The target is a co-chaperone DjlA N-terminal domain-containing protein from a Rhodobiaceae bacterium.

Target sequence: MTLLNPIDAFIYSMTLSAAIDGEISDKKMNHIYYLIESLPIFQSYENKNADTSINTCIELLRADNNPEDLIALIDKSLNRNSKRIAYTLSVEIMMVDQNFTNEKLRLLEIFENIFQIHSLETTAIKHSVKIKYSDLESEIGEI

Starting binder: MTKIEFVAEFLKIFKAYVEAHANGESTSKQLDQLQKLLEDNPDEEFEEFEVFFDLLKKFDFSNEDLKVFKNVMQKQLDELKAQ

Computed backbone of the complex, before any changes:
Amino acid sequence: MTLLNPIDAFIYSMTLSAAIDGEISDKKMNHIYYLIESLPIFQSYENKNADTSINTCIELLRADNNPEDLIALIDKSLNRNSKRIAYTLSVEIMMVDQNFTNEKLRLLEIFENIFQIHSLETTAIKHSVKIKYSDLESEIGEI
Amino acid sequence: MTKIEFVAEFLKIFKAYVEAHANGESTSKQLDQLQKLLEDNPDEEFEEFEVFFDLLKKFDFSNEDLKVFKNVMQKQLDELKAQ
């Protein structure tokens, strides 16, 4: 049994969410790196080997794994509070382009079911992240 | 407090919160009531409502968002009663 350390589990959660619709856009990739550089949960991450973890996750997803197998690995690797963090990071990555596809919605349902996060929590998290990205996206889009 | 009783009481107070928010009135009474309900019921079973309450205090949710949360809580209550 090869569990992920929590940092790699968070990176896998973001990468899987970014890749589910196909190729990861530059905007989503840049946001993954921004979160790794800025969030307190990554401050102890020495070497910043994000590229290795991201590429490994992409290879596993494309090699024939369905998303459930990767999400189950993440689930086994994290305690309860860390699963909430992983879920929130996944929602943040999905909100970057504000284009919610059926594939994104299905992926979130898989996270919710495997992580056992209750519907009030998941609904509140999604709406909180939506607030974060609504007003700034409108103003920043003019740059 | 049973799960049904807790969810029913939380939803009752939250409905009043939504109404006050929609009317542009102070919601501080309802926040105090929700806080006390959570303090009196620290069981792990109610943790999702504690997490929700923390987010409710942190973010200025729209009236539309608050209605969605109300509907989610009502659905949970209905499902508990149907068991």

All structures and changes in binding described here come from computer prediction, not from lab measurements.

## Mutant 1: E44A

The starting binder, our current lead, has no reliable placement on the target, so its Glu44 in helix 3 has no known partner. Is E44A predicted to bind more strongly?

Result: No, it appears to bind more weakly, and the lead stays. The mutant cannot be placed reliably either, so contacts offer no explanation.

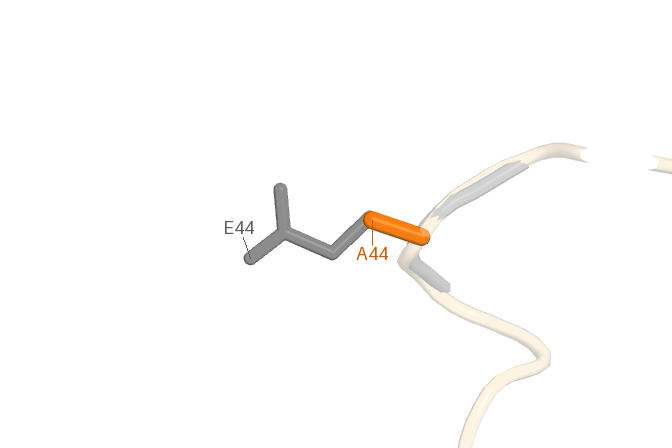
Close-up of E44A, with no target residue near enough to draw; throughout, old side chains are gray, new ones orange and target residues blue. Dashes in these pictures mark polar contacts in a single prediction; the text goes by what most predictions agree on, which may be fewer bonds.

## Mutant 2: Q76N

Gln76, in the binder's helix 4, also lacks an identifiable partner. If Q76N were built, would it beat the current lead?

Result: Probably not; they are predicted to be about even, so the lead is unchanged. The amide side chain is one carbon shorter, and the binding arrangement remains uncertain.

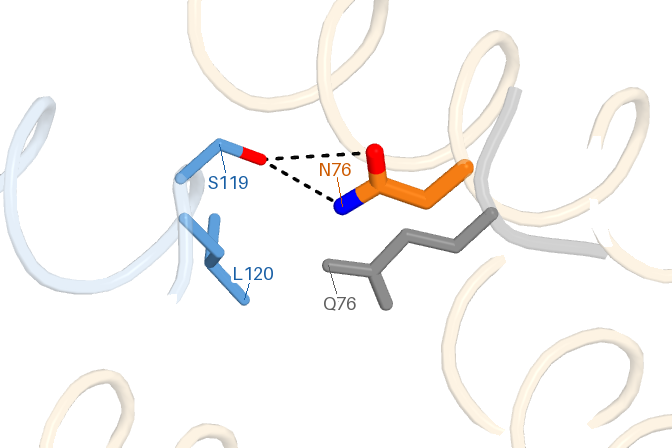
Q76N with the target's Ser119 and Leu120.

## Mutant 3: E48P

Glu48 is another helix 3 residue with no dependable contacts. Does E48P improve or worsen predicted binding?

Result: It improves it greatly, and this mutant becomes the current lead. The binder now has a well-defined position, with Pro48 resting against the target's His118 and Glu121. Removing a negative charge beside Glu121 may relieve repulsion, while proline's compact ring may fit the surface and stiffen the local backbone.

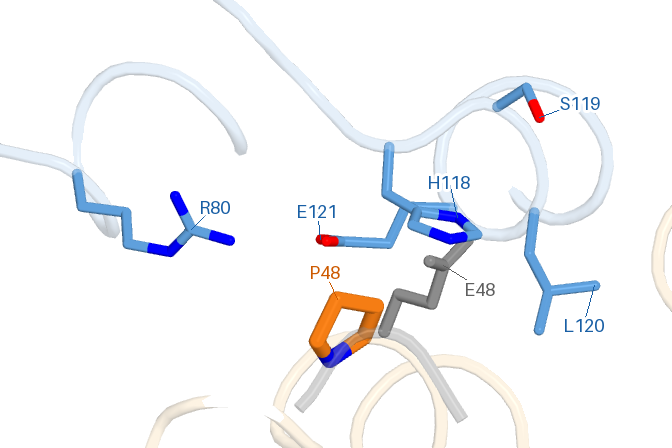
E48P with the target's Arg80, His118, Ser119, Leu120 and Glu121.

## Mutant 4: T27V

Thr27 lies in a binder loop and makes no consistent contact with the target. Is T27V expected to bind more strongly?

Result: No, it is predicted to bind far more weakly, and the model no longer settles on a complex. Interface contacts don't explain this. Replacing a hydroxyl with a methyl group might disturb the binder's own fold.

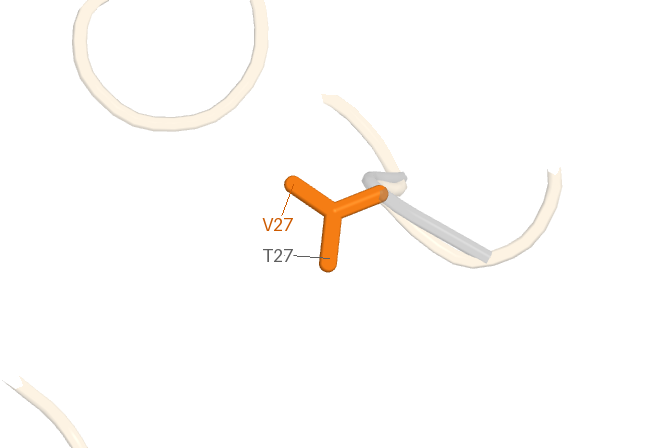
Close-up of T27V, with no target residue close enough to show.

## Mutant 5: F59Q

The binder's loop residue Phe59 lies against the target's Ser128 and Ile131. Would F59Q outperform the current lead?

Result: Probably not; it is predicted to fall short. Gln59 forms a hydrogen bond to Ser128 but gives up the packing against both residues. One polar bond apparently cannot make up for the nonpolar surface an aromatic ring covers.

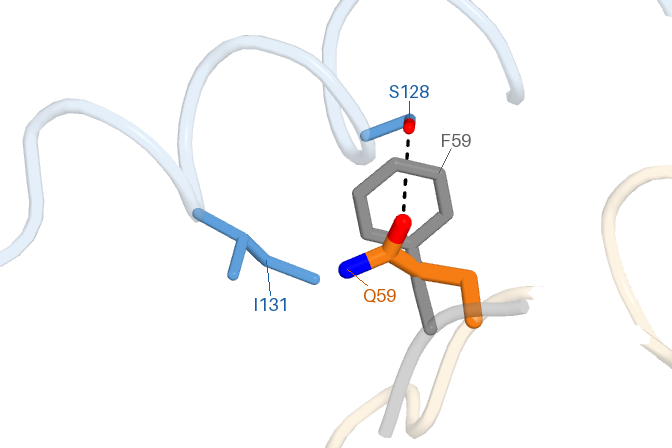
F59Q beside the target's Ser128 and Ile131.

## Mutant 6: E47D

Glu47, in the binder's helix 3, forms salt bridges with the target's Arg80 and Arg84. Does E47D help or hurt in the prediction?

Result: It hurts badly. Asp47 keeps the negative charge yet holds no lasting contact with the target. Being one carbon shorter, it probably cannot reach the arginines, which suggests that length matters as well as charge.

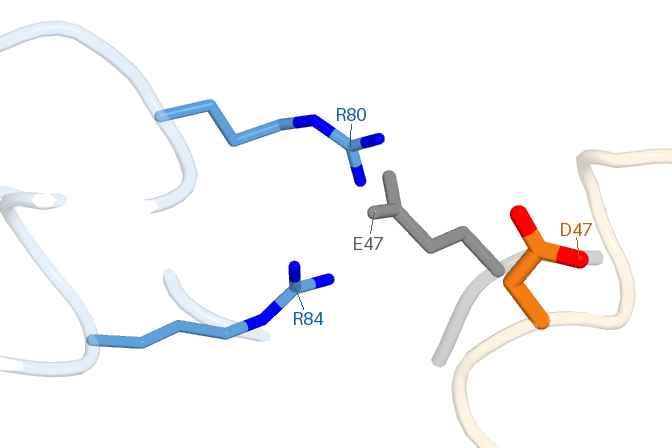
E47D with the target's Arg80 and Arg84.

## Mutant 7: V72R

In the binder's helix 4, Val72 nestles against the target's Ser119 and Leu120. Is V72R predicted to bind more tightly?

Result: No, it appears much weaker, with no trustworthy placement on the target. A long, charged arginine is probably hard to accommodate where a small hydrophobic side chain sat against a leucine.

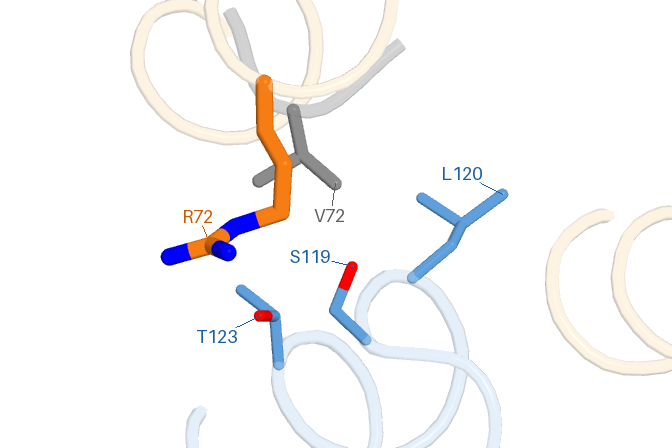
V72R near the target's Ser119, Leu120 and Thr123.

## Mutant 8: D65H

The binder's Asp65, also in helix 4, touches and hydrogen bonds to the target's His127, and forms a salt bridge with Lys130. Would D65H beat the current lead?

Result: Probably not; predicted binding falls far short, and the arrangement of the complex becomes uncertain. Histidine is bulkier and lacks the negative charge, so it likely forfeits the attraction to Lys130 and disrupts the bond to His127.

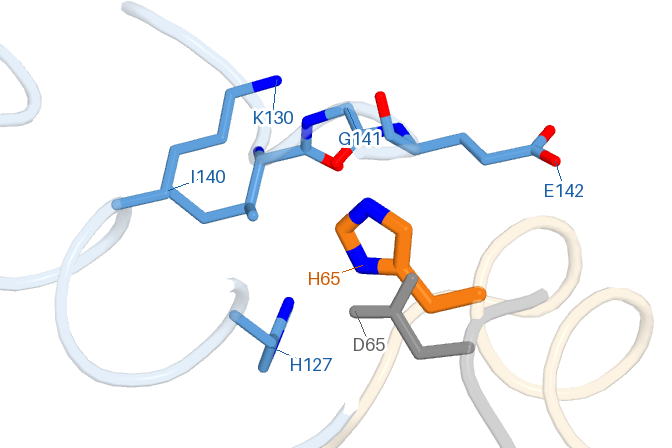
D65H with nearby target residues, including His127 and Lys130.

## Mutant 9: F69L

Phe69, one turn further along the binder's helix 4, spans the target's Thr123, Ala124 and His127. Does F69L improve or worsen computed binding?

Result: It worsens it. Leu69 still meets Thr123 and Ala124 but loses His127. Leucine preserves the hydrophobic character, but it seems to take the larger, flat ring to cover all three.

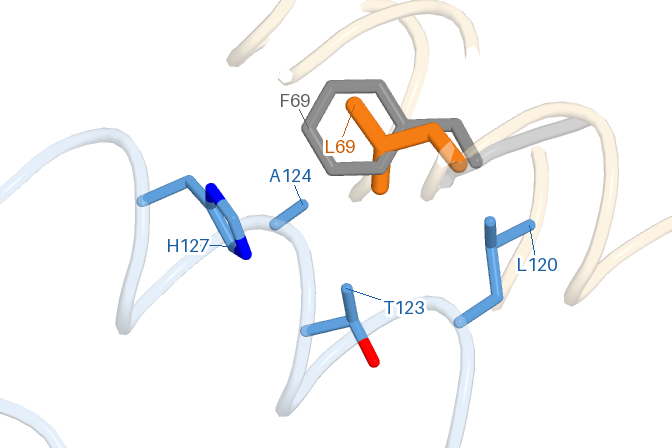
F69L with the target's Leu120, Thr123, Ala124 and His127.

## Mutant 10: E47M

Back in helix 3, the binder's Glu47 pairs with the target's Arg80 and Arg84. Is E47M predicted to bind more strongly?

Result: No, it looks far weaker, and the binder has no clear position on the target. Methionine has roughly the reach that aspartate lacked but carries no charge, so length alone appears insufficient.

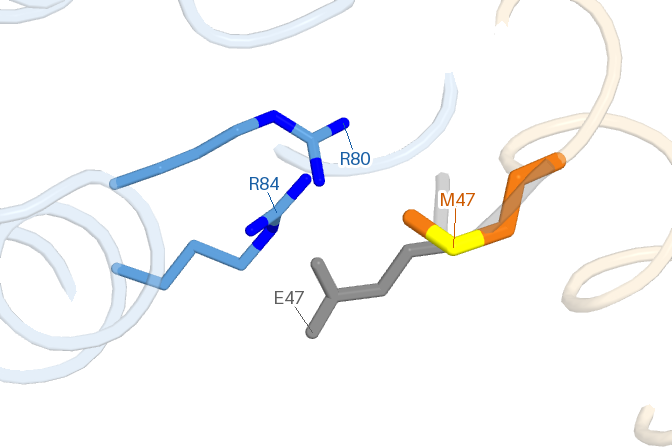
E47M beside the target's Arg80 and Arg84.

## Mutant 11: F52S

Phe52, in the binder's helix 3, presses against the target's Leu120 and Ala124. If built, would F52S outdo the current lead?

Result: Probably not; it is expected to trail by a wide margin, and no convincing complex emerges. Small, polar serine likely leaves a gap over this hydrophobic patch and may loosen the binder's own packing too.

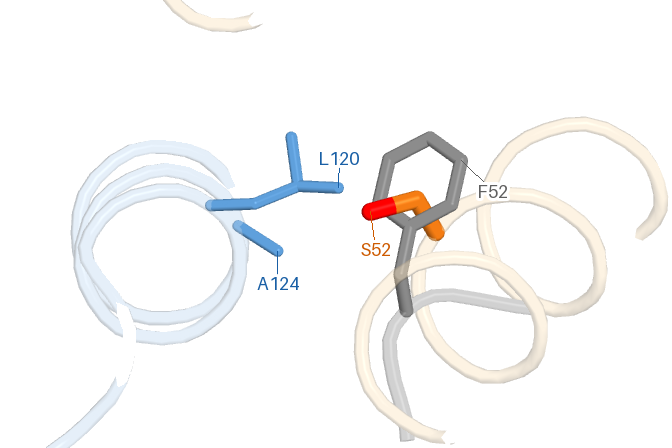
F52S with the target's Leu120 and Ala124.

## Mutant 12: F69Y

The ring of the binder's Phe69 contacts the target's Thr123, Ala124 and His127. What does F69Y do to predicted binding?

Result: It worsens it sharply, leaving the binder's placement in doubt. Tyrosine adds only a hydroxyl, which may lack room or a hydrogen-bonding partner. Together with the leucine mutant, this suggests a site closely matched to phenylalanine.

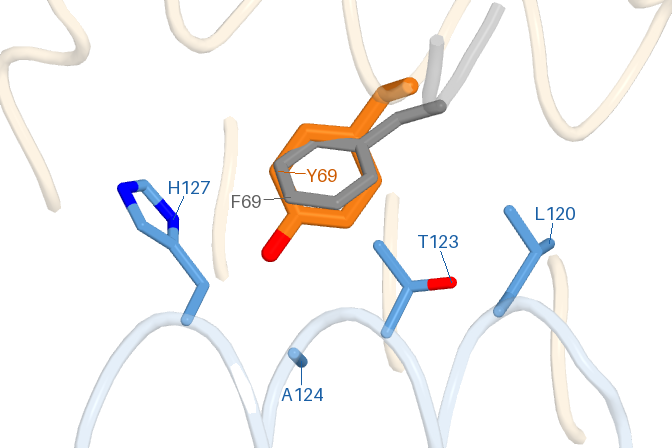
F69Y among the target's Leu120, Thr123, Ala124 and His127.

## Mutant 13: V72W

The binder's Val72 sits against the target's Ser119 and Leu120. Is V72W modelled to bind more strongly?

Result: No, it appears to bind much more weakly and cannot be positioned with confidence. Tryptophan is hydrophobic and arginine is charged, yet both fare poorly here. Their shared bulk is the likeliest problem.

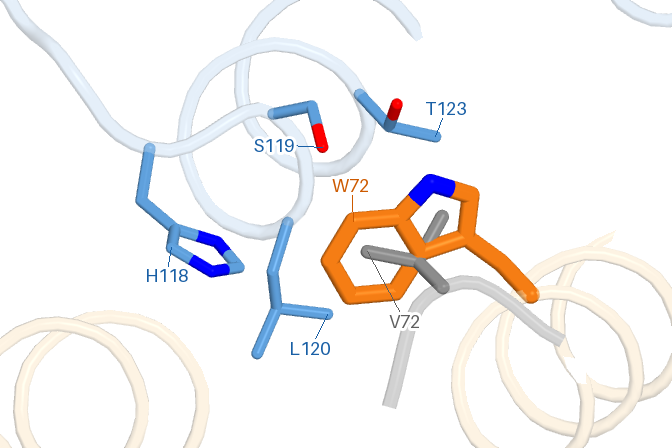
V72W with the target's His118, Ser119, Leu120 and Thr123.

## Mutant 14: E47I

The binder's Glu47 offers its carboxylate to the target's Arg80 and Arg84. Would E47I beat the current lead?

Result: Probably not; it is predicted to fall well short, with no dependable binding arrangement. Branched, nonpolar isoleucine cannot form salt bridges. All three replacements so far fit the idea that this position needs both charge and reach.

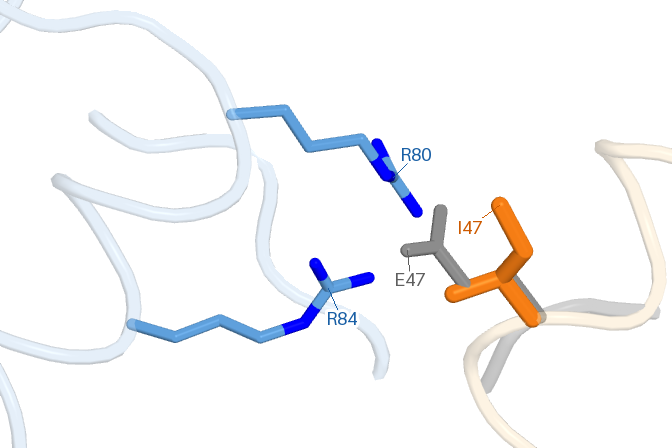
E47I near the target's Arg80 and Arg84.

## Mutant 15: D60P

Asp60, in the binder loop between helices 3 and 4, only grazes the target's Ile131. Does D60P improve or worsen predicted binding?

Result: It improves it, making E48P+D60P the current lead. Pro60 now sits properly against Ile131. Its nonpolar ring is probably a better neighbor for isoleucine than a carboxylate, and its restricted backbone may steady the loop.

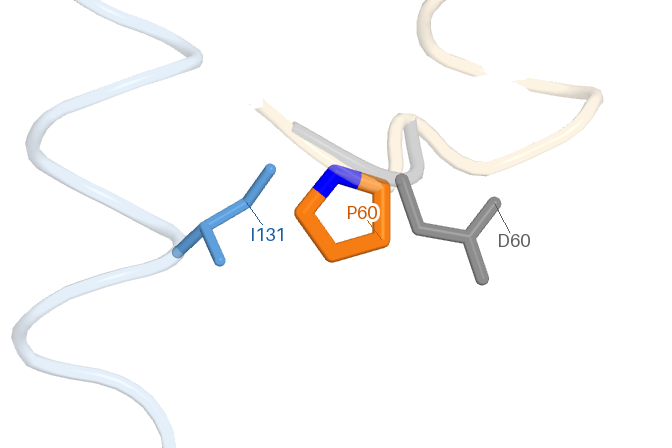
D60P beside the target's Ile131.

## Mutant 16: F49L

Phe49, in the binder's helix 3, leans on the target's Leu120. Is F49L predicted to bind more strongly?

Result: No, it looks much weaker, and the model becomes unsure where the binder sits. Leucine is still hydrophobic, so the loss probably reflects the size or flat shape of the missing ring.

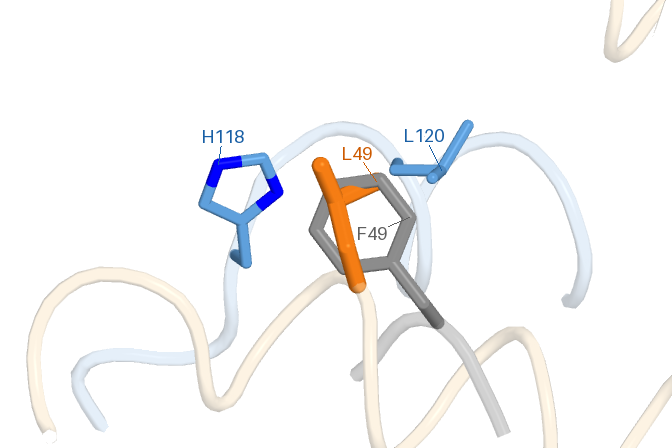
F49L with the target's His118 and Leu120.

## Mutant 17: F49A

The current lead retains Phe49 and its contact with the target's Leu120. Would F49A do better?

Result: Probably not; it is predicted to do far worse, again without a well-defined complex. Alanine leaves just a methyl group. Both mutants suggest that the ring fills space needed to cover Leu120 or to support the binder's shape.

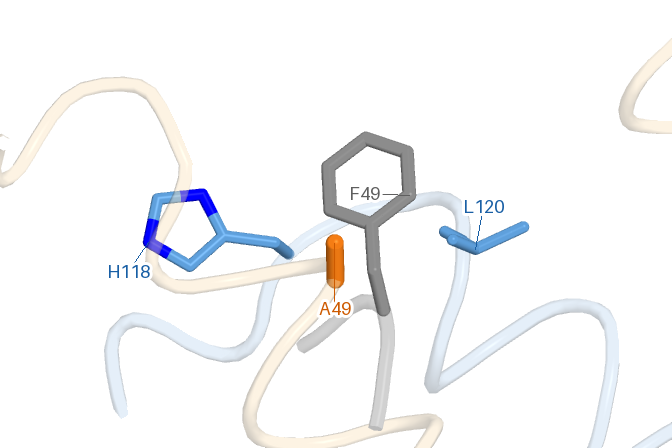
F49A with the target's His118 and Leu120.

## Mutant 18: E47M

In the lead carrying Pro60, the binder's Glu47 forms salt bridges with the target's Arg80 and Arg84 and also lies against Arg84. Does E47M help or hurt predicted binding in this background?

Result: It hurts greatly, and the binder's position is once more unresolved. Methionine could in principle lie along an arginine, but it cannot replace the charge pairing, which the gain at the loop apparently does not offset.

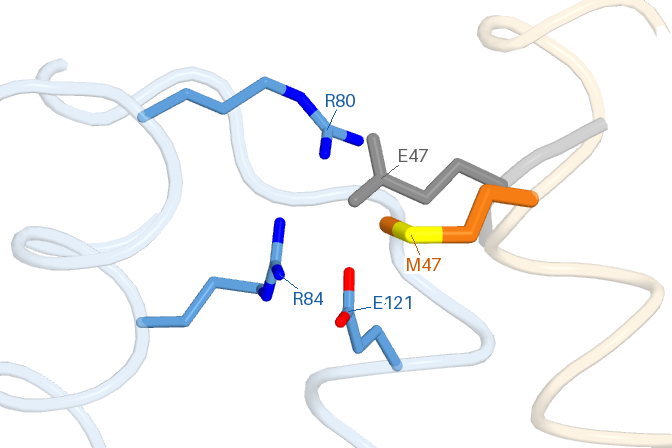
E47M with the target's Arg80, Arg84 and Glu121.

## Mutant 19: Q76N

In the current lead, Gln76 of helix 4 rests against the target's His118 and hydrogen bonds to it. Is Q76N predicted to bind more strongly here?

Result: Yes, it appears to, and the mutation is kept. Asn76 only brushes His118, so the contacts don't explain the gain. The same mutation looked neutral in the starting binder, a reminder that its effect can depend on the rest of the design.

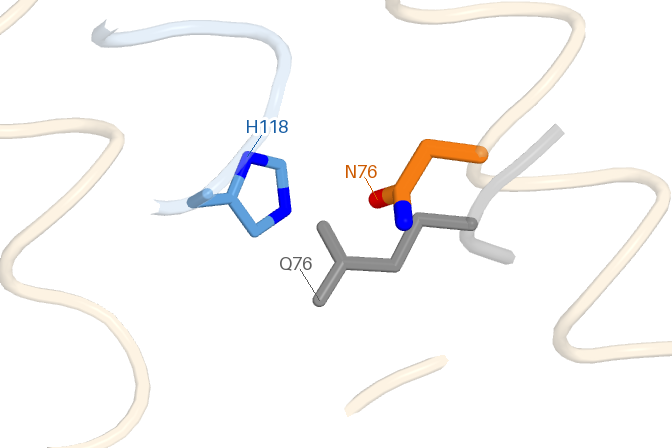
Q76N beside the target's His118.

## The final design

The best design overall is E48P+D60P+Q76N. It is predicted to bind far better than the starting binder, with a confidently modelled interface.

Final binder: MTKIEFVAEFLKIFKAYVEAHANGESTSKQLDQLQKLLEDNPDEEFEPFEVFFDLLKKFPFSNEDLKVFKNVMQKNLDELKAQ

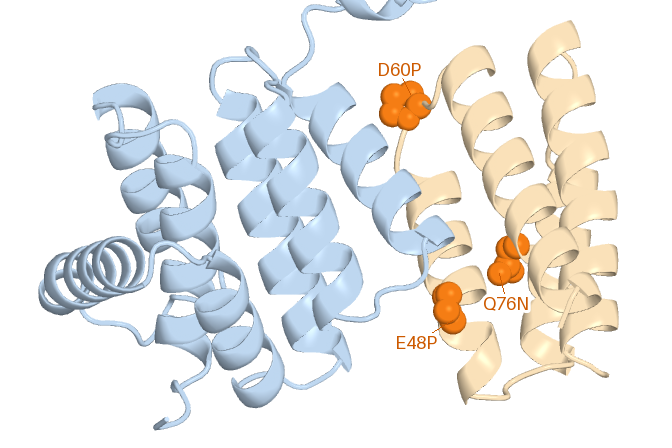
The final complex, with the target in pale blue, the binder in pale orange and the mutated side chains as orange spheres.

## What this target wants

The predictions favor a binder that covers the target's largely helical stretch from His118 to Ile131 with closely fitted nonpolar side chains. Phenylalanine is preferred at binder positions 49, 52 and 69, which between them cover the target's Leu120, Thr123, Ala124 and His127. Position 72 seems to need something compact, like valine, against Ser119, Leu120 and Thr123. The binder's Val51, Leu55, Phe61, Val68 and Met73 add further packing, though none was tested.

Around that patch, the predictions favor acids facing the target's basic residues. The binder's Glu47 reaches both Arg80 and Arg84, and Glu44 also pairs with Arg80 in the final model. Asp65 hydrogen bonds to the target's His127, although its earlier salt bridge to Lys130 is absent from that model.

Proline is favored over an acid at binder position 48, beside the target's His118 and Glu121, and at position 60, against Ile131. Phenylalanine at 59 is preferred to glutamine over Ser128. Asparagine at 76 and threonine at 27 are also favored, for reasons the contacts do not reveal.

The changes to avoid, according to these predictions, are shortening or neutralizing Glu47, stripping the charge from Glu44 or Asp65, shrinking the interface phenylalanines, adding a hydroxyl to Phe69, and crowding position 72.